Mutations in a nanobody designed against a CheY-like chemotaxis protein

The target was a CheY-like chemotaxis protein from Rhabdobacter roseus.

Target sequence: MMKLQVLLVDDDPVMIVLHKALVTRAALSAEPLVCVNGAEALEVVCQQDDGATVFLILLDINMPVMNGWEFLAAIQEVPVQARIRVCVVTSSIDQSDREQAQTFPQVIGFLTKPLSRHALENLKQHDTLRAFFTDSPA

Starting nanobody, numbered sequentially along the chain: EVQLQESGGGLVQAGGSLRLSCAASGSISGYILLGWYRQAPGKQREVVAVIVGKDRTKYVDSVKGRFTISRDNAKNTVYLQMNSLKPEDTAVYYCNVRGPQSGSRTEWGKGTLVTVSS

Co-folded model of the target and the binder:
Amino acid sequence: MMKLQVLLVDDDPVMIVLHKALVTRAALSAEPLVCVNGAEALEVVCQQDDGATVFLILLDINMPVMNGWEFLAAIQEVPVQARIRVCVVTSSIDQSDREQAQTFPQVIGFLTKPLSRHALENLKQHDTLRAFFTDSPA
Amino acid sequence: EVQLQESGGGLVQAGGSLRLSCAASGSISGYILLGWYRQAPGKQREVVAVIVGKDRTKYVDSVKGRFTISRDNAKNTVYLQMNSLKPEDTAVYYCNVRGPQSGSRTEWGKGTLVTVSS
């Protein structure tokens, strides 16, 4: 059975606190992992990689050490068994950033900071994630 | 930035072994991703093996158990030990690295040809 592991990748401690609370409140993940740059995210994915994991990565673009674009490029070159799903999370409303994100096959969404509960609830409905969040019929 | 030169390729019979070397012009200890890649005739370049961070290695399924990637930081060299070679391993092999600060990979070199005869 596949397991969902959520990663919050953002170097801003205020955003991390806010987004962890929202992720929990939206029931996206009870315990998301936190990475403060793309290099940490790459290492976590490789360390926890197995054939039963889907990673959902809420990826900030502007970070020191390894930014979000650099992470997306690097992950293309790493042989992983896990499935990678990326939602880009940025303060930018630039259409060229949205278009650039769409060029990466792992990207399933593009959201603005700060995240909202509504945005996270919609994300749960994505075809590649929906199975992790099905409720019992009433 | 750092320059890379591949060597060690050649003609070998199936079941044989080769060791490829990737000599860097400077330190490789600061790079986050070190890799070997290959391109067979008429195909796209594909990853073969990588070192992520300090010591974490990953391999494509087709080479697991047969190939070993390693590095020697004192010699600024990345190696690919290839055992139990198959005709399907015939390709030009390239090394490349990605740094943590820019995340950009280095320019591709000329590579080293490995030919595995049946």

All structures and binding effects described here were computed, and however plausible, none was measured.

The first variant changed Pro100 to Val in the nanobody's CDR3 and was predicted to be neutral. Proline had only grazed target Val65 and Glu70, whereas valine packed against Val65. This small hydrophobic contact brought no net benefit, and the starting design remained the baseline.

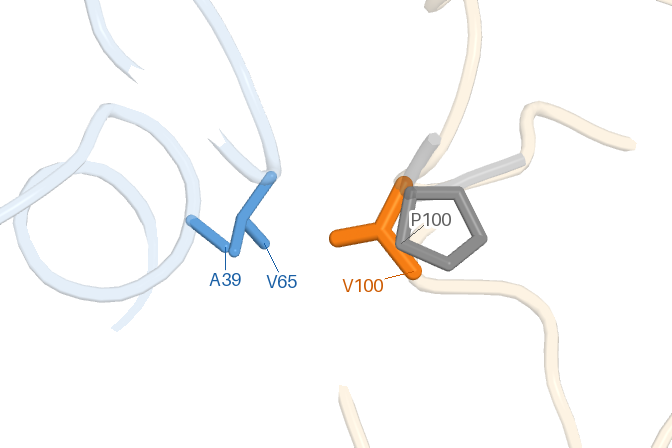
Pro100 to Val near target Ala39 and Val65, with the old side chain gray, the new one orange and target residues blue, as in all close-ups. Only one of the repeated predictions is pictured each time, with dashes for its possible hydrogen bonds; the discussion ignores those that don't recur across predictions.

Combining Val52 to Thr and Tyr59 to Asp in CDR2 with Ser102 to Trp in CDR3 also left predicted binding about the same. Val52 had rested on target Leu42, Cys46 and Val78. Threonine, similar in shape but polar, kept Cys46 and hydrogen-bonded to target Glu43. Trp102 packed on target Glu70 and Ala73, while Asp59 stayed peripheral. Binder Lys58 lost its hydrogen bond to the backbone of target Cys46, so gains and losses may have cancelled. The baseline was kept.

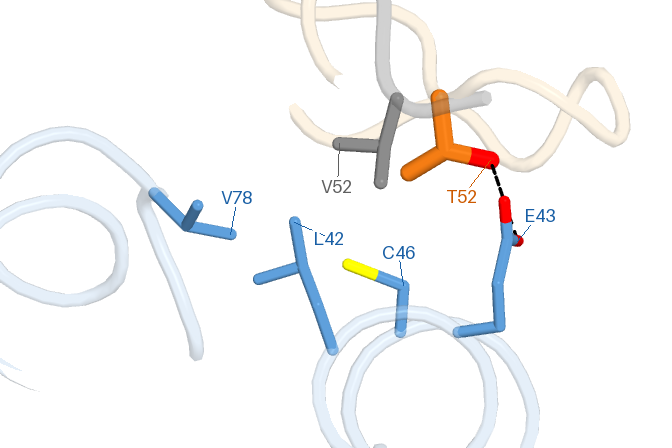
Val52 to Thr, with target Leu42, Glu43, Cys46 and Val78.

Val50 to Ile, in CDR2, gave a large predicted loss and was discarded. Valine had packed against Pro79 in a target loop, but isoleucine lost this contact and only brushed target Glu77 and Val78. The site may have little room for an extra carbon.

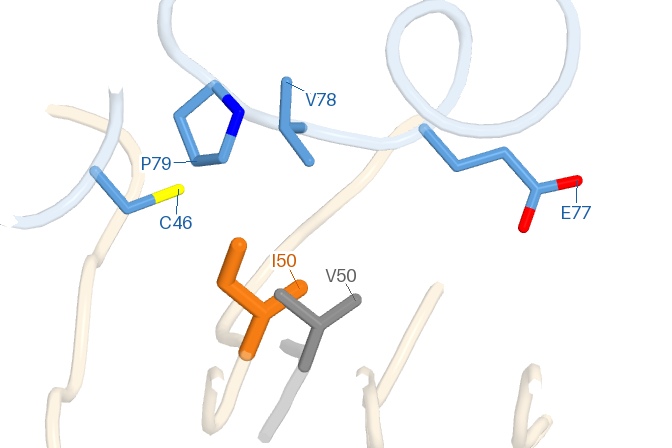
Val50 to Ile, with target Cys46, Glu77, Val78 and Pro79.

A variant carrying Leu33 to Tyr in CDR1, Gly53 to Leu in CDR2 and Gly103 to Pro in CDR3 came out far behind in the prediction and was dropped. No reliable binding geometry emerged. Leu33 had lain against target Ala74, Glu77 and Val78, and the glycines had been near target Glu43 and Glu70, respectively. Added bulk or a stiffer backbone could have been responsible.

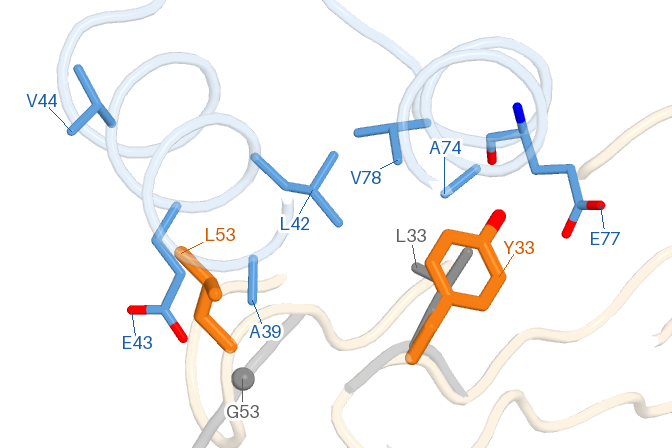
Leu33 to Tyr and Gly53 to Leu, overlaid on the earlier pose, with target residues including Leu42, Glu43, Ala74 and Val78.

On its own, Leu33 to Asn was computed to be strongly unfavorable and was not kept. The complex again could not be modelled with confidence. Asparagine is close to leucine in size, which suggested that the nonpolar surface of target Ala74 and Val78 needed a hydrophobic partner.

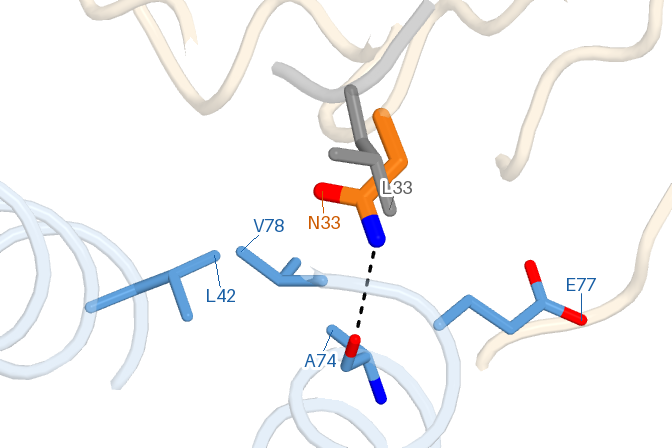
Leu33 to Asn, with target Leu42, Ala74, Glu77 and Val78.

Gly103 to Leu produced a predicted gain and became the baseline. Glycine, lacking a side chain, had scarcely reached target Glu70. Leucine packed against both Trp69 and Glu70 on that helix, and nearby binder Gln101 came to rest on target Val65. Covering the tryptophan with an aliphatic group probably outweighed the packing that binder Leu33 and Arg98 lost against target Glu77.

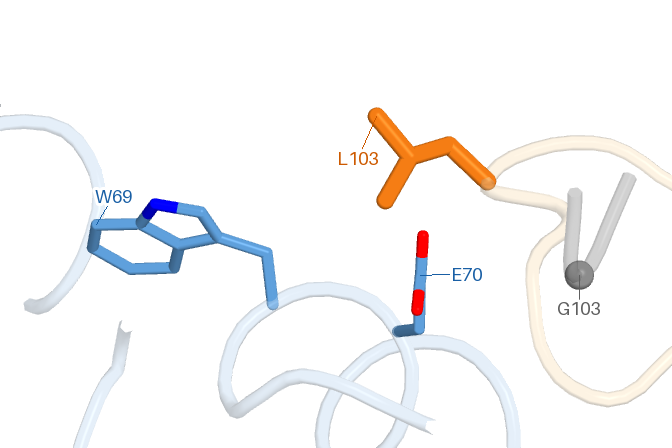
Gly103 to Leu, with the old binder overlaid on the new pose beside target Trp69 and Glu70.

Leu33 to Phe, together with Arg98 to Thr and Gln101 to Arg in CDR3, was predicted to be highly deleterious. It yielded no dependable pose and was rejected. Arg98 had lain across target Ala73 and Ala74 and formed a salt bridge with Glu77, which a short, neutral threonine cannot reproduce. However, the bulkier replacements for Leu33 and Gln101 could also have contributed.

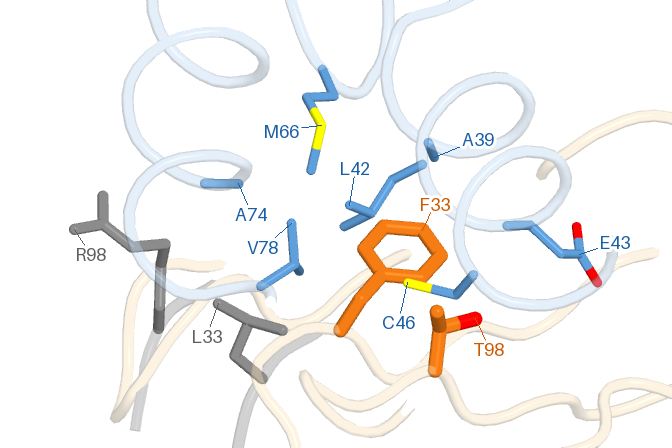
Leu33 to Phe and Arg98 to Thr, with target residues including Leu42, Met66, Ala74 and Val78.

The combination of Val50 to Leu, Arg56 to Ser in CDR2 and Leu103 to His came out behind the baseline in the prediction and was set aside. Arg56 had formed a salt bridge with target Glu43 and packed on Cys46 and Gln47, all of which serine hardly reached. Leu50 packed on target Val78, but binder Val52 lost its contact with that residue. His103 still met target Trp69 and Glu70. The shortened side chain at 56 was one plausible cause, though it was not isolated.

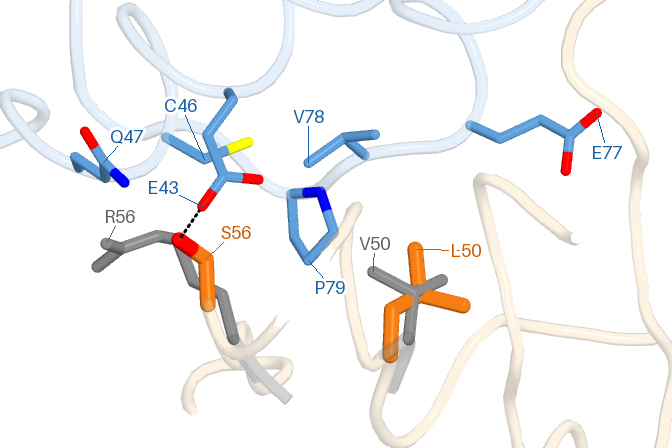
Arg56 to Ser and Val50 to Leu, with target Glu43, Cys46, Gln47, Glu77, Val78 and Pro79.

Val52 to Ile and Lys58 to Arg in CDR2, with Arg105 to Tyr in CDR3, led to a large predicted loss and were not adopted. The binder could not be placed reliably. Lys58 had made a salt bridge to target Asp49 and a hydrogen bond to the Cys46 backbone while packing on Val78 and Pro79, and Arg105 had paired with target Glu77. The conservative CDR2 mutations may have crowded a close fit, or the tyrosine may have been at fault.

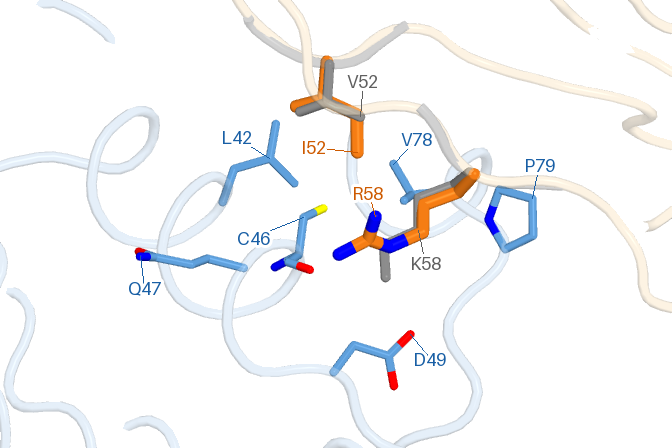
Lys58 to Arg and Val52 to Ile, overlaid on the earlier pose, with target Leu42, Cys46, Gln47, Asp49, Val78 and Pro79.

Arg56 to His, Pro100 to Val and Arg105 to Gln were together predicted to be beneficial, and all three entered the baseline. His56 exchanged the salt bridge with target Glu43 for a hydrogen bond and packing, while keeping Cys46 and Gln47. Gln105 made a similar exchange at target Glu77. Val100 packed on target Val65 and Met66, and binder Gln101 gained a hydrogen bond to the Val65 backbone. Positive charge thus appeared dispensable at 56 and 105. Val100 had been neutral alone in the starting design, and no single mutation could be credited.

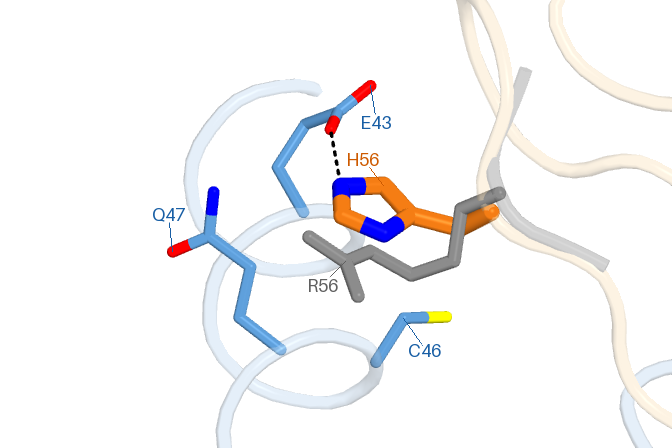
Arg56 to His, with target Glu43, Cys46 and Gln47.

Arg98 to Tyr was computed to be strongly unfavorable and was discarded. Tyrosine hydrogen-bonded to target Glu77, but the salt bridge and the packing on Ala73 and Ala74 were gone. Binder Tyr37, in the framework, also lost its hydrogen bond to Glu77, and binder Lys58 lost its bond to target Cys46. Unlike position 105, this site seemed to need arginine's charge, its long flexible chain, or both.

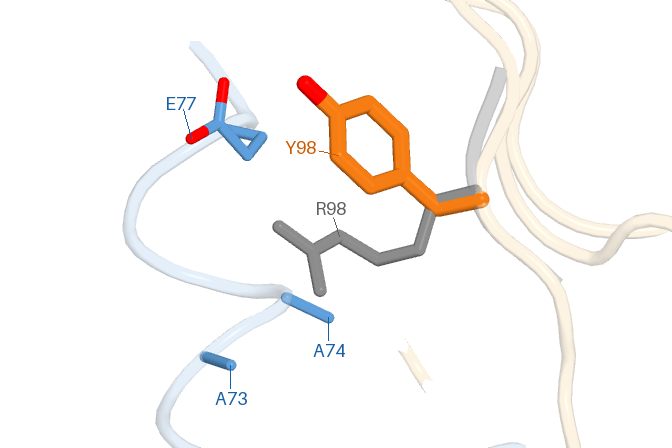
Arg98 to Tyr, with target Ala73, Ala74 and Glu77.

With Val52 to Pro, the design fell far behind in the prediction, and valine was retained. No credible pose was obtained. Proline lacks a backbone NH and restricts the chain, so it may have distorted the segment that faced target Leu42, Cys46 and Val78.

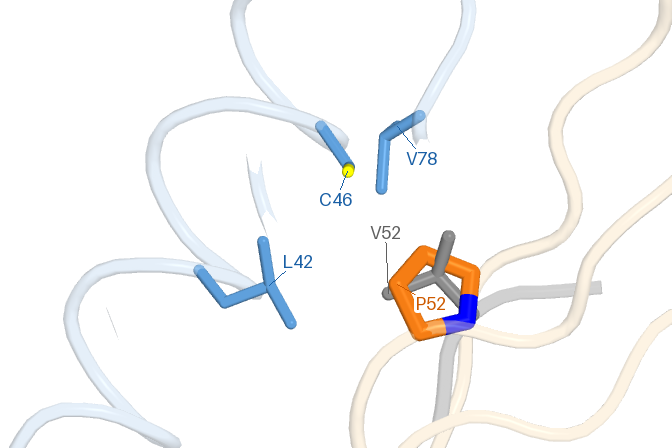
Val52 to Pro, with target Leu42, Cys46 and Val78.

A variant with Leu33 to Asn, Tyr59 to Thr and Arg98 to Ser was predicted to be severely deleterious and was dropped. Its binding geometry was uncertain. It removed the two side chains that had covered target Ala74, along with Arg98's salt bridge to target Glu77. Asn33 alone had already caused a comparable predicted loss in the starting design.

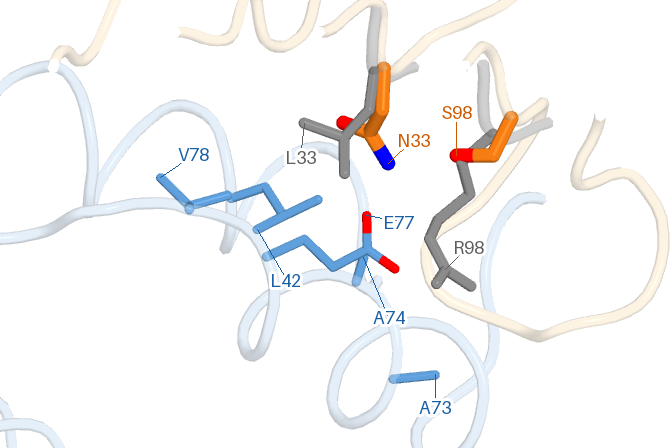
Leu33 to Asn and Arg98 to Ser, overlaid on the earlier pose, with target Leu42, Ala73, Ala74, Glu77 and Val78.

Tyr59 to Phe made no appreciable difference to predicted binding, so the baseline stood. Both rings made only glancing contact with target Pro79, suggesting that the hydroxyl contributed little to the interface.

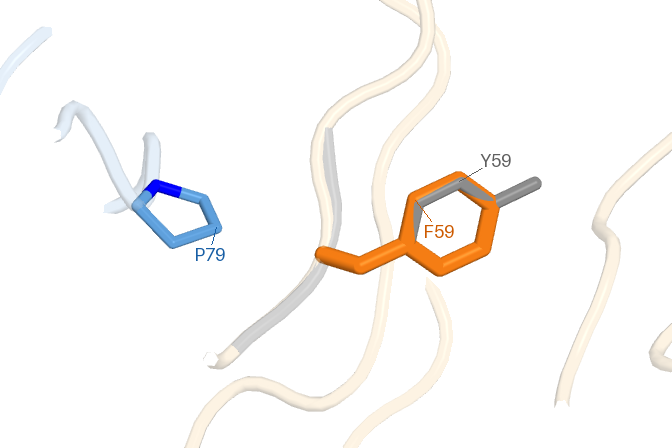
Tyr59 to Phe, with target Pro79.

Ser102 to Asp resulted in a large predicted loss and was rejected. Neither residue made more than marginal contact with target Glu70, but binder Leu33 lost its packing on target Val78, and binder Arg98 left target Ala73 and Ala74. Since uncharged tryptophan had been tolerated here in an earlier combination, repulsion between the aspartate and Glu70 was a likely explanation.

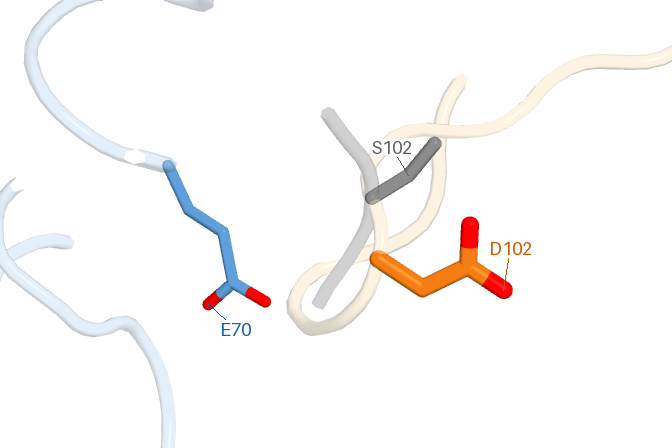
Ser102 to Asp, with target Glu70.

His56 to Tyr, Arg98 to Ala and Gln101 to Ser were jointly computed to be highly unfavorable and were not carried forward. Tyr56 traded the hydrogen bond to target Glu43 for one to the Cys46 backbone. Ala98 and Ser101 made no persistent contact, leaving behind the salt bridge to target Glu77 and the hydrogen bond to the Val65 backbone. Binder Tyr37 again lost its bond to Glu77. The result fitted a need for Arg98 without separating the three mutations.

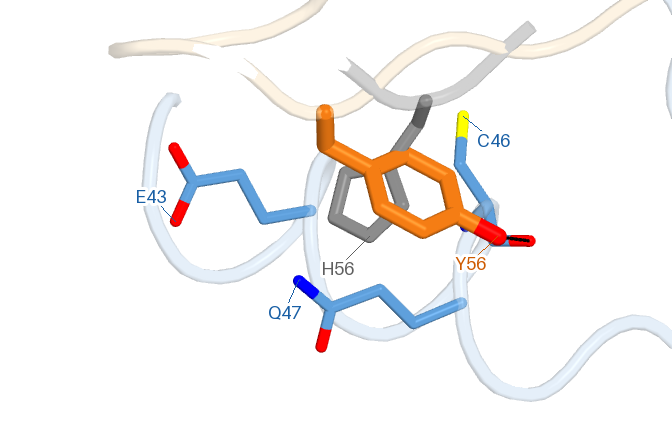
His56 to Tyr, with target Glu43, Cys46 and Gln47.

A large predicted loss followed Val52 to Leu, which gave no trustworthy pose and was discarded. Leucine is hydrophobic like valine, but longer and branched farther from the backbone. Of the replacements tried here, only threonine appeared in a tolerated variant, suggesting that the site against target Leu42, Cys46 and Val78 selected for valine's size and shape.

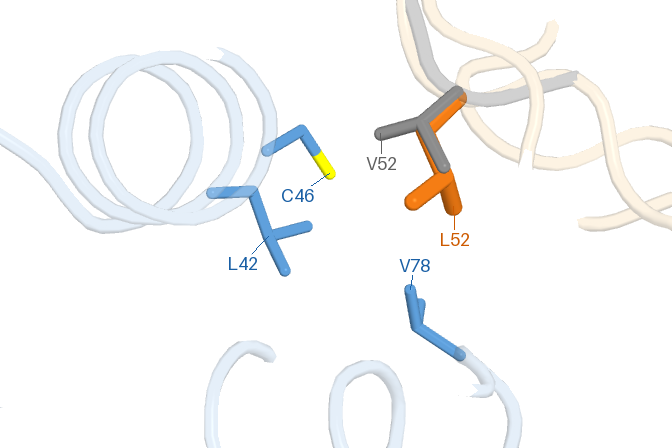
Val52 to Leu, overlaid on the earlier pose, with target Leu42, Cys46 and Val78.

Leu103 to Tyr came out behind in the prediction, and leucine was kept. Tyrosine retained target Glu70 but left Trp69 and lay along Ala73, Ala74 and Glu77. Binder Leu33 lost its packing on target Ala74 and Val78, and binder Arg98 lost target Ala73. The larger ring appeared to intrude on surface that those residues already served.

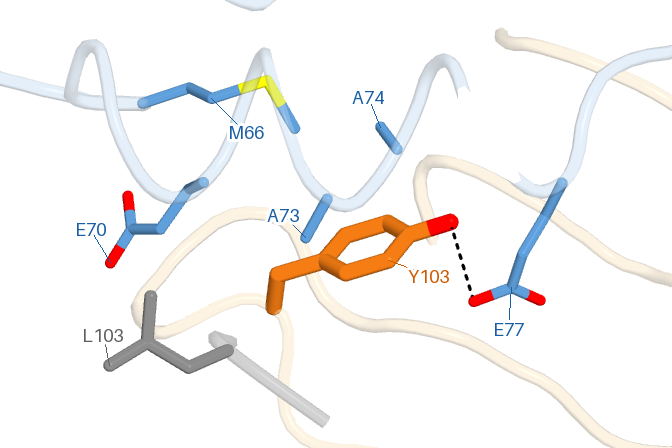
Leu103 to Tyr, with the old binder overlaid on the new pose beside target Met66, Glu70, Ala73, Ala74 and Glu77.

The best design carried Arg56 to His, Pro100 to Val, Gly103 to Leu and Arg105 to Gln. It came out ahead of the starting nanobody in the prediction, with a confidently modelled interface.

Final sequence: EVQLQESGGGLVQAGGSLRLSCAASGSISGYILLGWYRQAPGKQREVVAVIVGKDHTKYVDSVKGRFTISRDNAKNTVYLQMNSLKPEDTAVYYCNVRGVQSLSQTEWGKGTLVTVSS

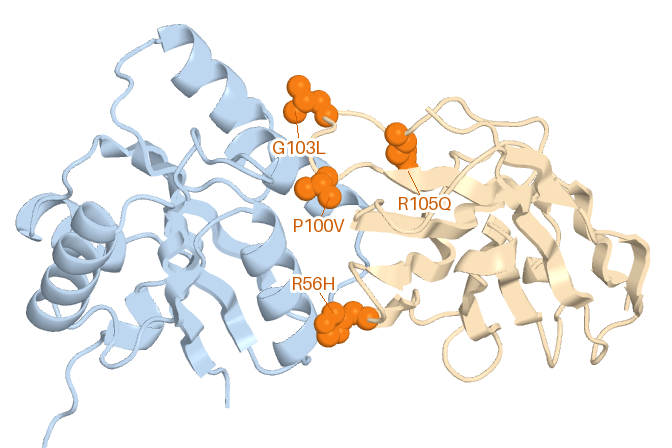
The final complex, with the target pale blue, the binder pale orange and side chains that differ from the start shown as orange spheres.

Overall, the predictions favored closely fitted aliphatic residues on this target's nonpolar patches: binder Leu33 on target Ala74 and Val78, Val50 on target Val78, Val52 on target Leu42, Cys46 and Val78, and Leu103 on target Trp69. Around these, they favored polar partners for the target's acidic residues. Binder Arg98 supplied the salt bridge to target Glu77, supported by hydrogen bonds from binder Tyr37 and Gln105, while binder Lys58 paired with target Asp49 and His56 hydrogen-bonded to target Glu43. Binder Val100 and Gln101 covered the target loop around Val65, although their individual value was uncertain, and position 59 mattered little. The predictions argued against larger side chains at binder positions 50 and 52, proline at 52, a polar or aromatic residue at 33, replacement of Arg98, tyrosine at 103, and a negative charge at 102 beside target Glu70.